Mutating a nanobody against an Actinomycetes inclusion body protein

Target, an inclusion body protein from Actinomycetes (possibly a single domain of it): MATDVRLVRLYVSSFVNGTEDDTPNVVGGNPNSPFHLMLQADASAQAGDNKYAYTLIISARSTSGSTTTFAPQTHNEQAGVPALDWSKVTPGANNGYTKQSTYQINASDFQANGLYEFIGVLRLGDGSVSTVRSNEFFIA

Starting nanobody (VHH): QLQLVESGGGLVQAGGSLRLSCTASGSTSLMGWFRQGPGKEREFVAVINSNGGRKYYVDSVKGRFTISRDNAKNTLYLQMNSLKSEDTAVYYCAAKGKGPGSNFYWGKGTRVTVSS

Computed backbone of the complex, before any changes:
């Protein structure tokens, strides 16, 4: 209720829209497989109807002392724009918008045998901020 | 806050075996073993997912070490066979609590010394 655009969930999986997975880069025993980061967000009807601009920053960090070369990803986007994976919660109704986005992640951006998490930060033009952390995961 | 207590370290002859244990104070998801040898950085040894279905090992221990867990006892194991002098290290248990955004916690370690 506090913000007009809100991050709801961030998680990794071996598969697009798969279930949350703490070892996402090992499909069929192969540690070099790409894996996927899923992001869920909501927007109020006002924010989506008026296409409120926001900045979304997705970053990664090690939780085990390993290193990552995953550069922070900055997205300057607008709520409610269908090309940005926003859709109405209910078509034809005034009950807001939901975002379902998937990002393919290269395991090579992460030092193998380490523990990591992603952090999402979304900032609206009025200065309000929403944050979310992913599950911590192991890169084989 | 999750507490982790390792045990089972000691002095062992090359070619010998040891079994390490780590008991967690609560339910865990991903658990693993890391080690730090003299003058070296901490390195990954093995990891096991919450139901035990996925296990991963550093190449240098494959075929010699086996990770397992007993969720009823909140306990993680590392069976170490055919030990070599390069396995000498302090072994640390690491575990993630259950639920999204849970932290990883680390034990204080247990020392393993492999003598010729």
């Amino acid at each position: 209720m506090a913000t007009d655009v809100r991050l709801v969930r961030l998680y990794v999986s071996s598969f697009v829209n798969g279930t949350e997975d703490d070892t996402p880069n090992v499909v069929g025993g192969n540690p070099n497989s790409p894996f996927h980061l899923m992001l869920q967000a909501d927007a109020s009807a006002q924010a989506g109807d008026n296409k409120y601009a926001y900045t979304l920053i997705i970053s990664a960090r090690s939780t085990s002392g390993s290193t990552t070369t995953f550069a922070p990803q900055t997205h300057n986007e607008q709520a409610g724009v269908p090309a940005l994976d926003w859709s109405k919660v209910t078509p034809g109704a005034n009950n807001g918008y939901t975002k379902q986005s998937t990002y393919q992640i290269n395991a090579s951006d992460f030092q193998a045998n380490g523990l990591y998490e992603f952090i999402g930060v979304l900032r609206l033009g009025d200065g309000s901020v929403s944050t979310v952390r992913s599950n911590e995961f192991f890169i084989a | 806050q999750l507490q982790l207590v390792e045990s089972g370290g000691g002095l062992v002859q090359a070619g010998g075996s040891l079994r390490l244990s780590c008991t967690a104070s609560g339910s865990t998801s991903l658990m693993g073993w890391f080690r730090q040898g003299p003058g070296k950085e901490r390195e990954f040894v093995a990891v096991i997912n919450s139901n035990g279905g996925r296990k991963y090992y550093v190449d240098s221990v494959k075929g010699r070490f086996t990770i397992s867990r007993d969720n009823a006892k909140n306990t993680l194991y590392l069976q170490m066979n055919s030990l070599k002098s390069e396995d000498t290290a302090v072994y640390y248990c690491a575990a993630k609590g259950k639920g999204p955004g849970s932290n990883f916690y680390w034990g204080k370690g247990t020392r393993v010394t492999v003598s010729s």

The site on the target combined a hydrophobic patch, Leu115 and Phe138 on strands, with acidic loop residues. In the starting nanobody, Phe34, Phe44, Val47, Tyr56 and Phe104 covered the patch, and Trp106 lay against target Ser64. Binder Leu30, Arg54 and Lys96 met the target loop running from Asp21 to Thr23.

Every structure and binding outcome described here was computed, and none was measured. Numbering is sequential along each chain and follows no antibody scheme. All mutations were in the nanobody, and each design was made from and compared with the template, meaning the best design up to that point.

Design 1 was p.Leu30Phe/p.Asn103Leu. Leu30 had rested against target Asp22, while Asn103 only grazed target Arg133 and Glu136. The pair was predicted to be harmful, and no reliable binding pose emerged. An aromatic ring may have been too bulky beside the loop, but either mutation could have been responsible.

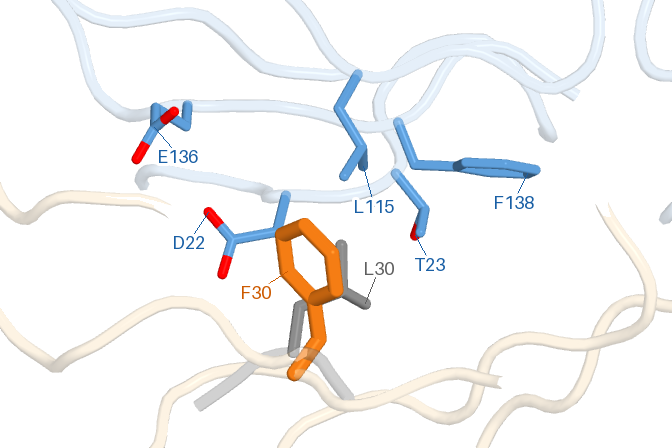
The p.Leu30Phe mutation, overlaid on the template's pose near target Asp22 and Thr23, with the old side chain gray, the new one orange and target residues blue. Dashes in these pictures mark polar contacts in a single prediction; the description keeps to bonds found in a majority of the models.

Design 2 carried p.Lys96His/p.Gly101Ser. Lys96 had formed a salt bridge with target Asp22 and a hydrogen bond to the backbone of target Glu136, and Gly101 had brushed target Asn135. This design was predicted to bind more weakly and could not be placed with confidence. Histidine, shorter and mostly uncharged, may have been unable to replace the lysine's bonds.

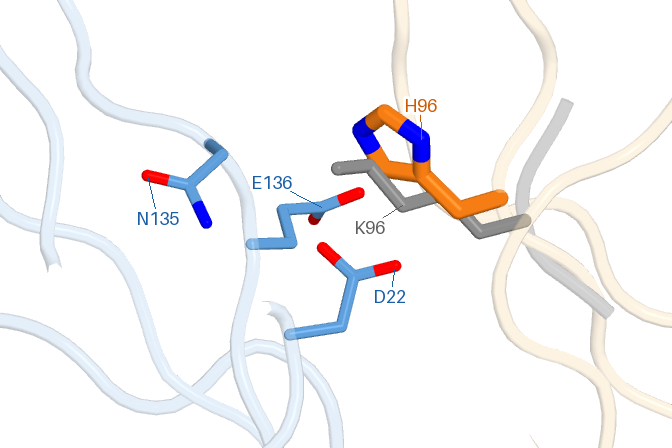
The p.Lys96His mutation with target Asp22, Asn135 and Glu136.

In design 3, p.Tyr56Gln/p.Lys96Trp replaced the same lysine along with a tyrosine that lay against target Val26 and Phe138. The combination was predicted to be damaging. Its pose was uncertain, but removing a ring from a hydrophobic surface and crowding a larger one between acidic residues were both plausible costs.

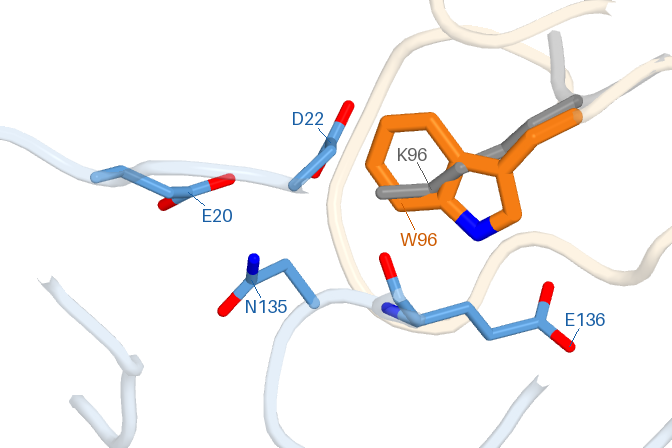
The p.Lys96Trp mutation, overlaid on the template's pose near target Glu20, Asp22 and Glu136.

Design 4 was p.Arg54Asn/p.Phe104Tyr. Arg54 had made a salt bridge with target Asp21 and a hydrogen bond to the target Thr23 backbone. Phe104 had sat against target Leu115 and Glu136, bonding to the latter through its own backbone. Weaker binding was predicted, without a dependable pose. The lost charge, or a hydroxyl brought near the hydrophobic patch, could have explained it.

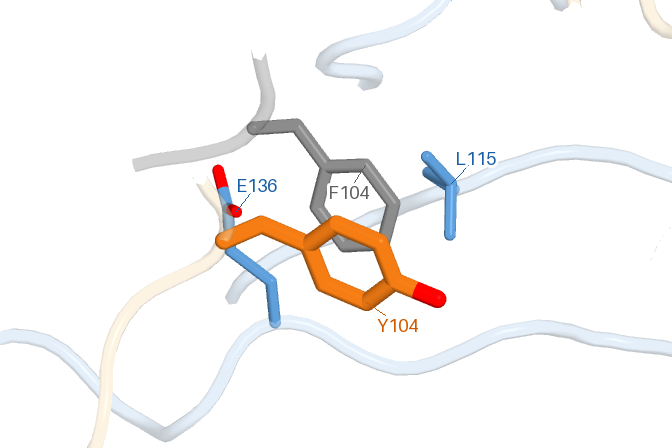
The p.Phe104Tyr mutation beside target Leu115 and Glu136.

Design 5, p.Leu30Tyr/p.Phe104Lys, changed the leucine next to target Asp22 and the phenylalanine over target Leu115. It was predicted to be harmful and gave no convincing complex. Lysine might seem a good partner for target Glu136, but it probably could not cover the neighboring leucine as a ring did.

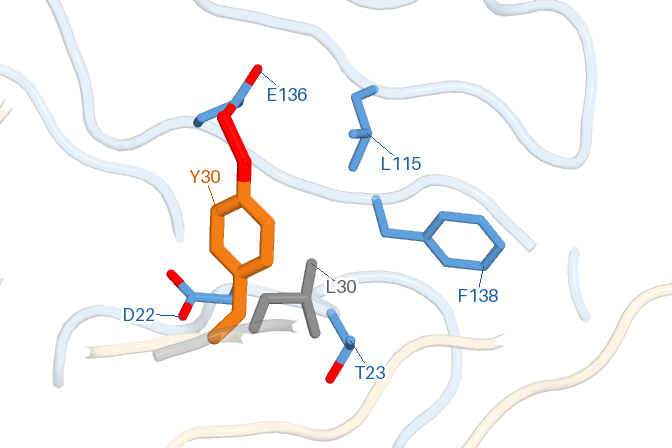
The p.Leu30Tyr mutation with target Asp22, Thr23, Leu115, Glu136 and Phe138.

Design 6 introduced p.Val47Leu/p.Gly53Ser. Val47 had touched target Phe138, whereas Gly53 had no consistent contact. The design was predicted to bind much more tightly and became the template. Leu47 still met target Phe138, and Ser53 found no steady partner. The longer leucine likely fitted the ring more snugly, although serine could also have helped by restricting its loop.

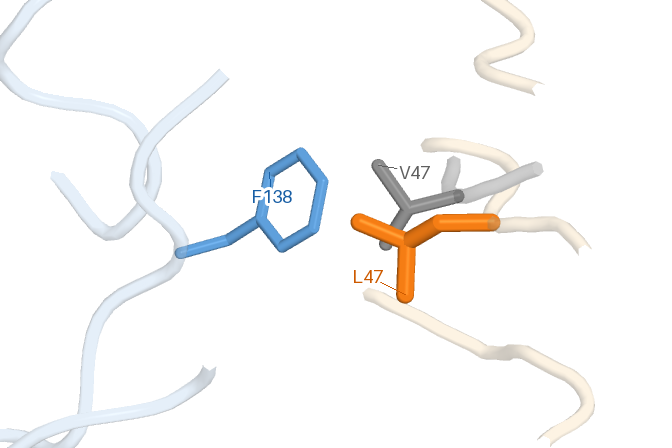
The p.Val47Leu mutation beside target Phe138.

Design 7 was p.Leu30Tyr/p.Arg54Lys. In the new template, Leu30 lay against target Asp22 and Thr23, and Arg54 only skimmed target Val26, Gly28 and Gly29. These mutations were predicted to be very damaging. Tyr30 kept both contacts and added a hydrogen bond to target Thr23, while Lys54 held no stable contact. The contacts did not readily explain so large a loss, and an extra hydrogen bond was evidently no guarantee of improvement.

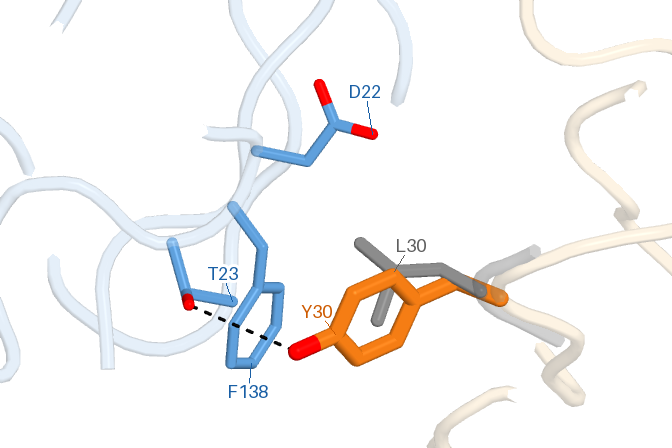
The p.Leu30Tyr mutation near target Asp22, Thr23 and Phe138.

Design 8 combined p.Ser50Arg/p.Lys96Asn. Ser50 had no regular partner, and Lys96 still held its salt bridge to target Asp22. The pair was predicted to be advantageous and was carried forward. Asn96 hydrogen bonded to target Asp22, as did the unchanged binder Ser29, while Arg50 made no lasting contact. Two short, neutral donors may have suited this aspartate better than one flexible lysine. Arg50 also preserved the net charge, which may have mattered near an acidic site.

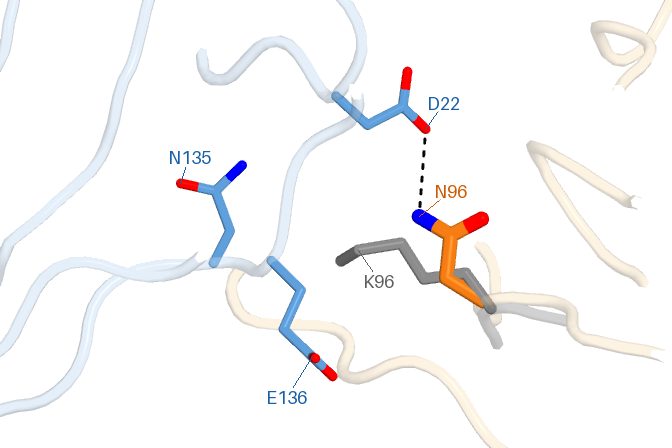
The p.Lys96Asn mutation with target Asp22, Asn135 and Glu136.

In design 9, p.Leu30Asn/p.Arg54Lys altered the leucine on target Asp22 and Thr23 and the arginine, which now rested on target Val26. Far weaker binding was predicted, and the pose was unresolved. Asparagine may have offered too little nonpolar surface, though Lys54, shared with design 7, was equally suspect.

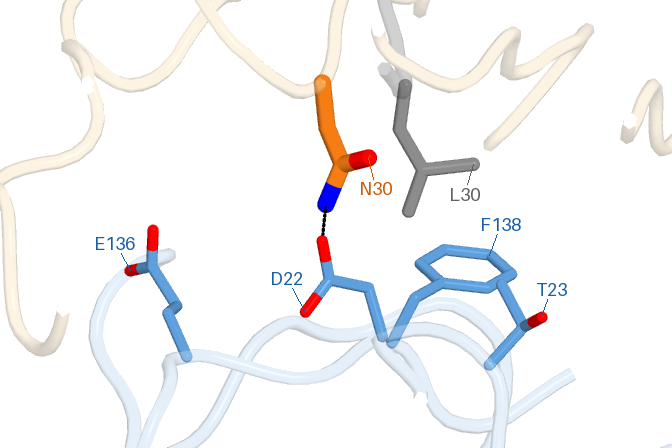
The p.Leu30Asn mutation near target Asp22, Thr23, Glu136 and Phe138.

Design 10 was p.Ser29Met/p.Phe104Tyr. Ser29 had bonded to target Asp22, and Phe104 had covered target Leu115 and Glu136. This was predicted to be very harmful, with no trustworthy pose. Methionine lacks serine's hydroxyl, so that bond was presumably lost, and Tyr104 had now appeared in two unfavorable designs.

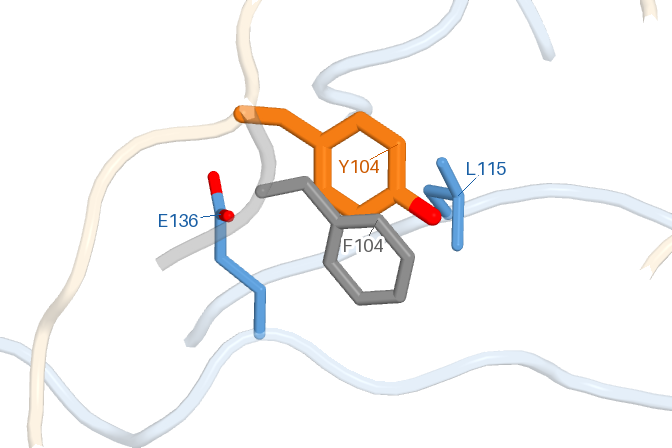
The p.Phe104Tyr mutation with target Leu115 and Glu136.

Design 11, p.Asn51Asp/p.Asn96Lys, changed one asparagine without a steady contact and another that bonded to target Asp22. It was predicted to bind more weakly. Lys96 regained its salt bridge and its bond to the target Glu136 backbone, and binder Tyr56 picked up target Val26, but binder Ser29 lost its bond to target Asp22. That loss may have outweighed the gains. Asp51, despite having no partner, also brought negative charge toward an acidic target.

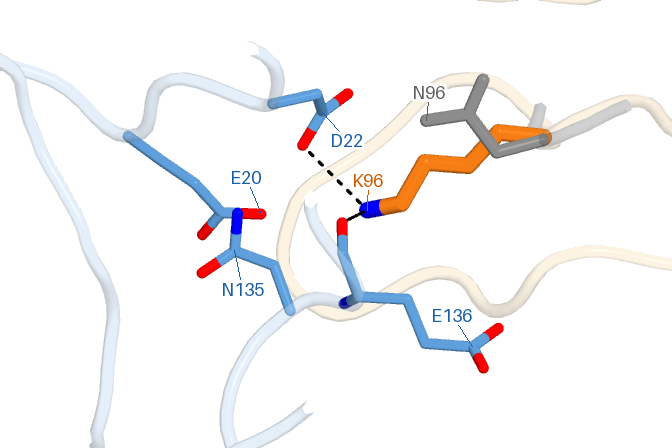
The p.Asn96Lys mutation among target Glu20, Asp22, Asn135 and Glu136.

Design 12 carried p.Leu47Val/p.Asn96Lys, at the positions touching target Phe138 and Asp22 respectively. The two reversions were predicted to be severely damaging. Val47 still reached target Phe138, and Lys96 formed salt bridges with both target Glu20 and Asp22. The steeper drop than in design 11 suggested that leucine's fit at 47 mattered, although no design changed that position alone.

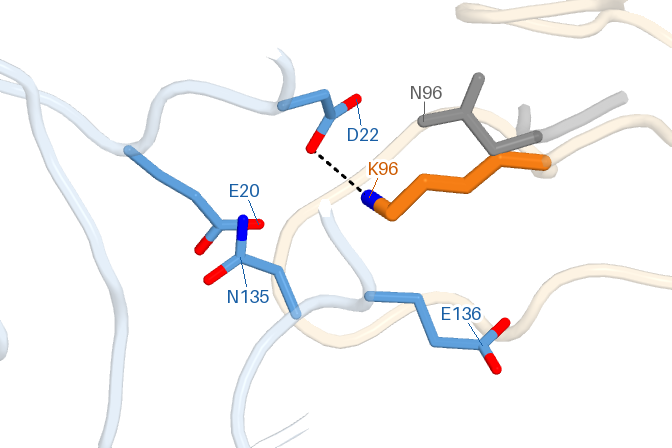
The p.Asn96Lys mutation with target Glu20, Asp22, Asn135 and Glu136.

Design 13 was p.Leu47Tyr/p.Pro100Ser. Leu47 had leaned on target Phe138, and Pro100 had lightly touched target Arg9 and Glu20. The nanobody was predicted to bind far more weakly and had no well-defined placement. Tyrosine may have overfilled the space that leucine occupied, or losing proline may have loosened the binding loop.

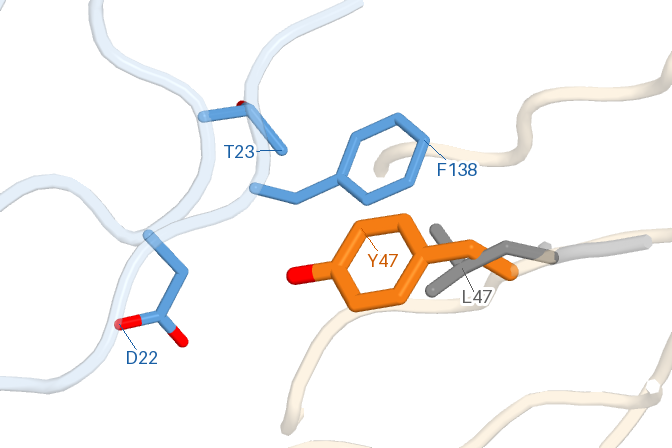
The p.Leu47Tyr mutation near target Asp22, Thr23 and Phe138.

In design 14, p.Leu30Ile/p.Phe104Trp replaced the leucine on target Asp22 and Thr23 and the ring on target Leu115 and Glu136. The pair was predicted to be highly harmful, leaving no reliable pose to inspect. Both mutations kept a hydrophobic side chain, so shape was the likelier problem: isoleucine branches closer to the backbone, and tryptophan needs more room.

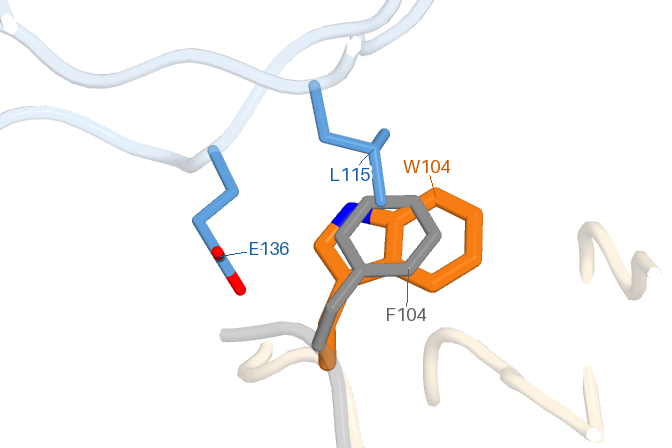
The p.Phe104Trp mutation beside target Leu115 and Glu136.

Design 15 introduced p.Pro100Arg/p.Ser102Tyr. Pro100 had made glancing contact with target Arg9 and Glu20, and Ser102 with target Glu20, Asn135 and Glu136. The mutations were predicted to be tolerated, with essentially no change, so the template stayed. Arg100 lay against target Arg9, where charge repulsion may have offset the added contact. Tyr102 only grazed target Glu20 and Glu136, suggesting spare room at this edge.

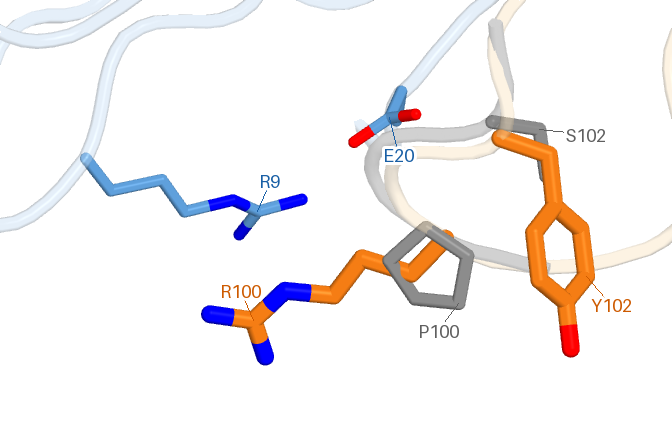
The p.Pro100Arg/p.Ser102Tyr mutations with target Arg9 and Glu20.

Design 16 was p.Asn51Gly/p.Asn103Ser. Asn51 had no consistent contact, and Asn103 had just brushed target Glu136. Together they were predicted to be helpful and were kept. Gly51 and Ser103 touched no more than their predecessors, so their own contacts did not explain the gain. Smaller residues may have let the loops settle more easily.

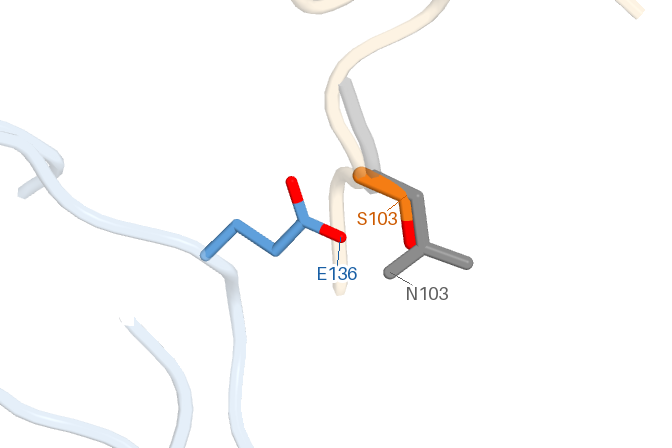
The p.Asn103Ser mutation beside target Glu136.

Design 16 was the best overall and was predicted to bind much more tightly than the starting nanobody. It carried p.Val47Leu/p.Ser50Arg/p.Asn51Gly/p.Gly53Ser/p.Lys96Asn/p.Asn103Ser.

Its sequence: QLQLVESGGGLVQAGGSLRLSCTASGSTSLMGWFRQGPGKEREFVALINRGGSRKYYVDSVKGRFTISRDNAKNTLYLQMNSLKSEDTAVYYCAANGKGPGSSFYWGKGTRVTVSS

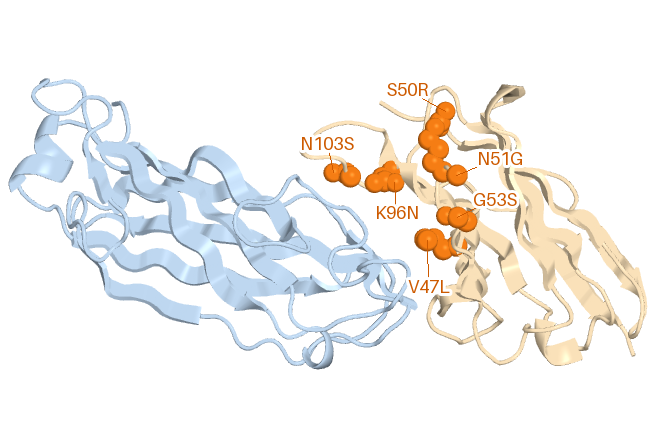
The whole final complex, with the target pale blue, the nanobody pale orange and side chains that differ from the start as orange spheres.

In this confidently modelled interface, binder Phe44, Leu47 and Tyr56 surrounded target Phe138, while binder Phe34, Phe104 and Trp106 covered target Leu115. Binder Ser29 and Asn96 hydrogen bonded to target Asp22, with Leu30 alongside, and binder Arg54 lay on target Val26 and Gly29. The nanobody backbone added bonds from Gly101 to target Glu20, and from Ser102 and Phe104 to target Glu136.

Because the mutations came in pairs, preferences at single positions remained inferences. The predictions favored closely fitted hydrophobic side chains, with leucine at binder positions 30 and 47 and phenylalanine at 104, amid the other aromatic residues. They also favored small, neutral hydrogen bond donors at 29 and 96, arginine retained at 54, and small residues at 51 and 103, while 100 and 102 accepted larger ones. They argued against rings at 30, 47 or 96, against a larger or more polar residue at 104, and against choosing lysine at 96 simply to add salt bridges.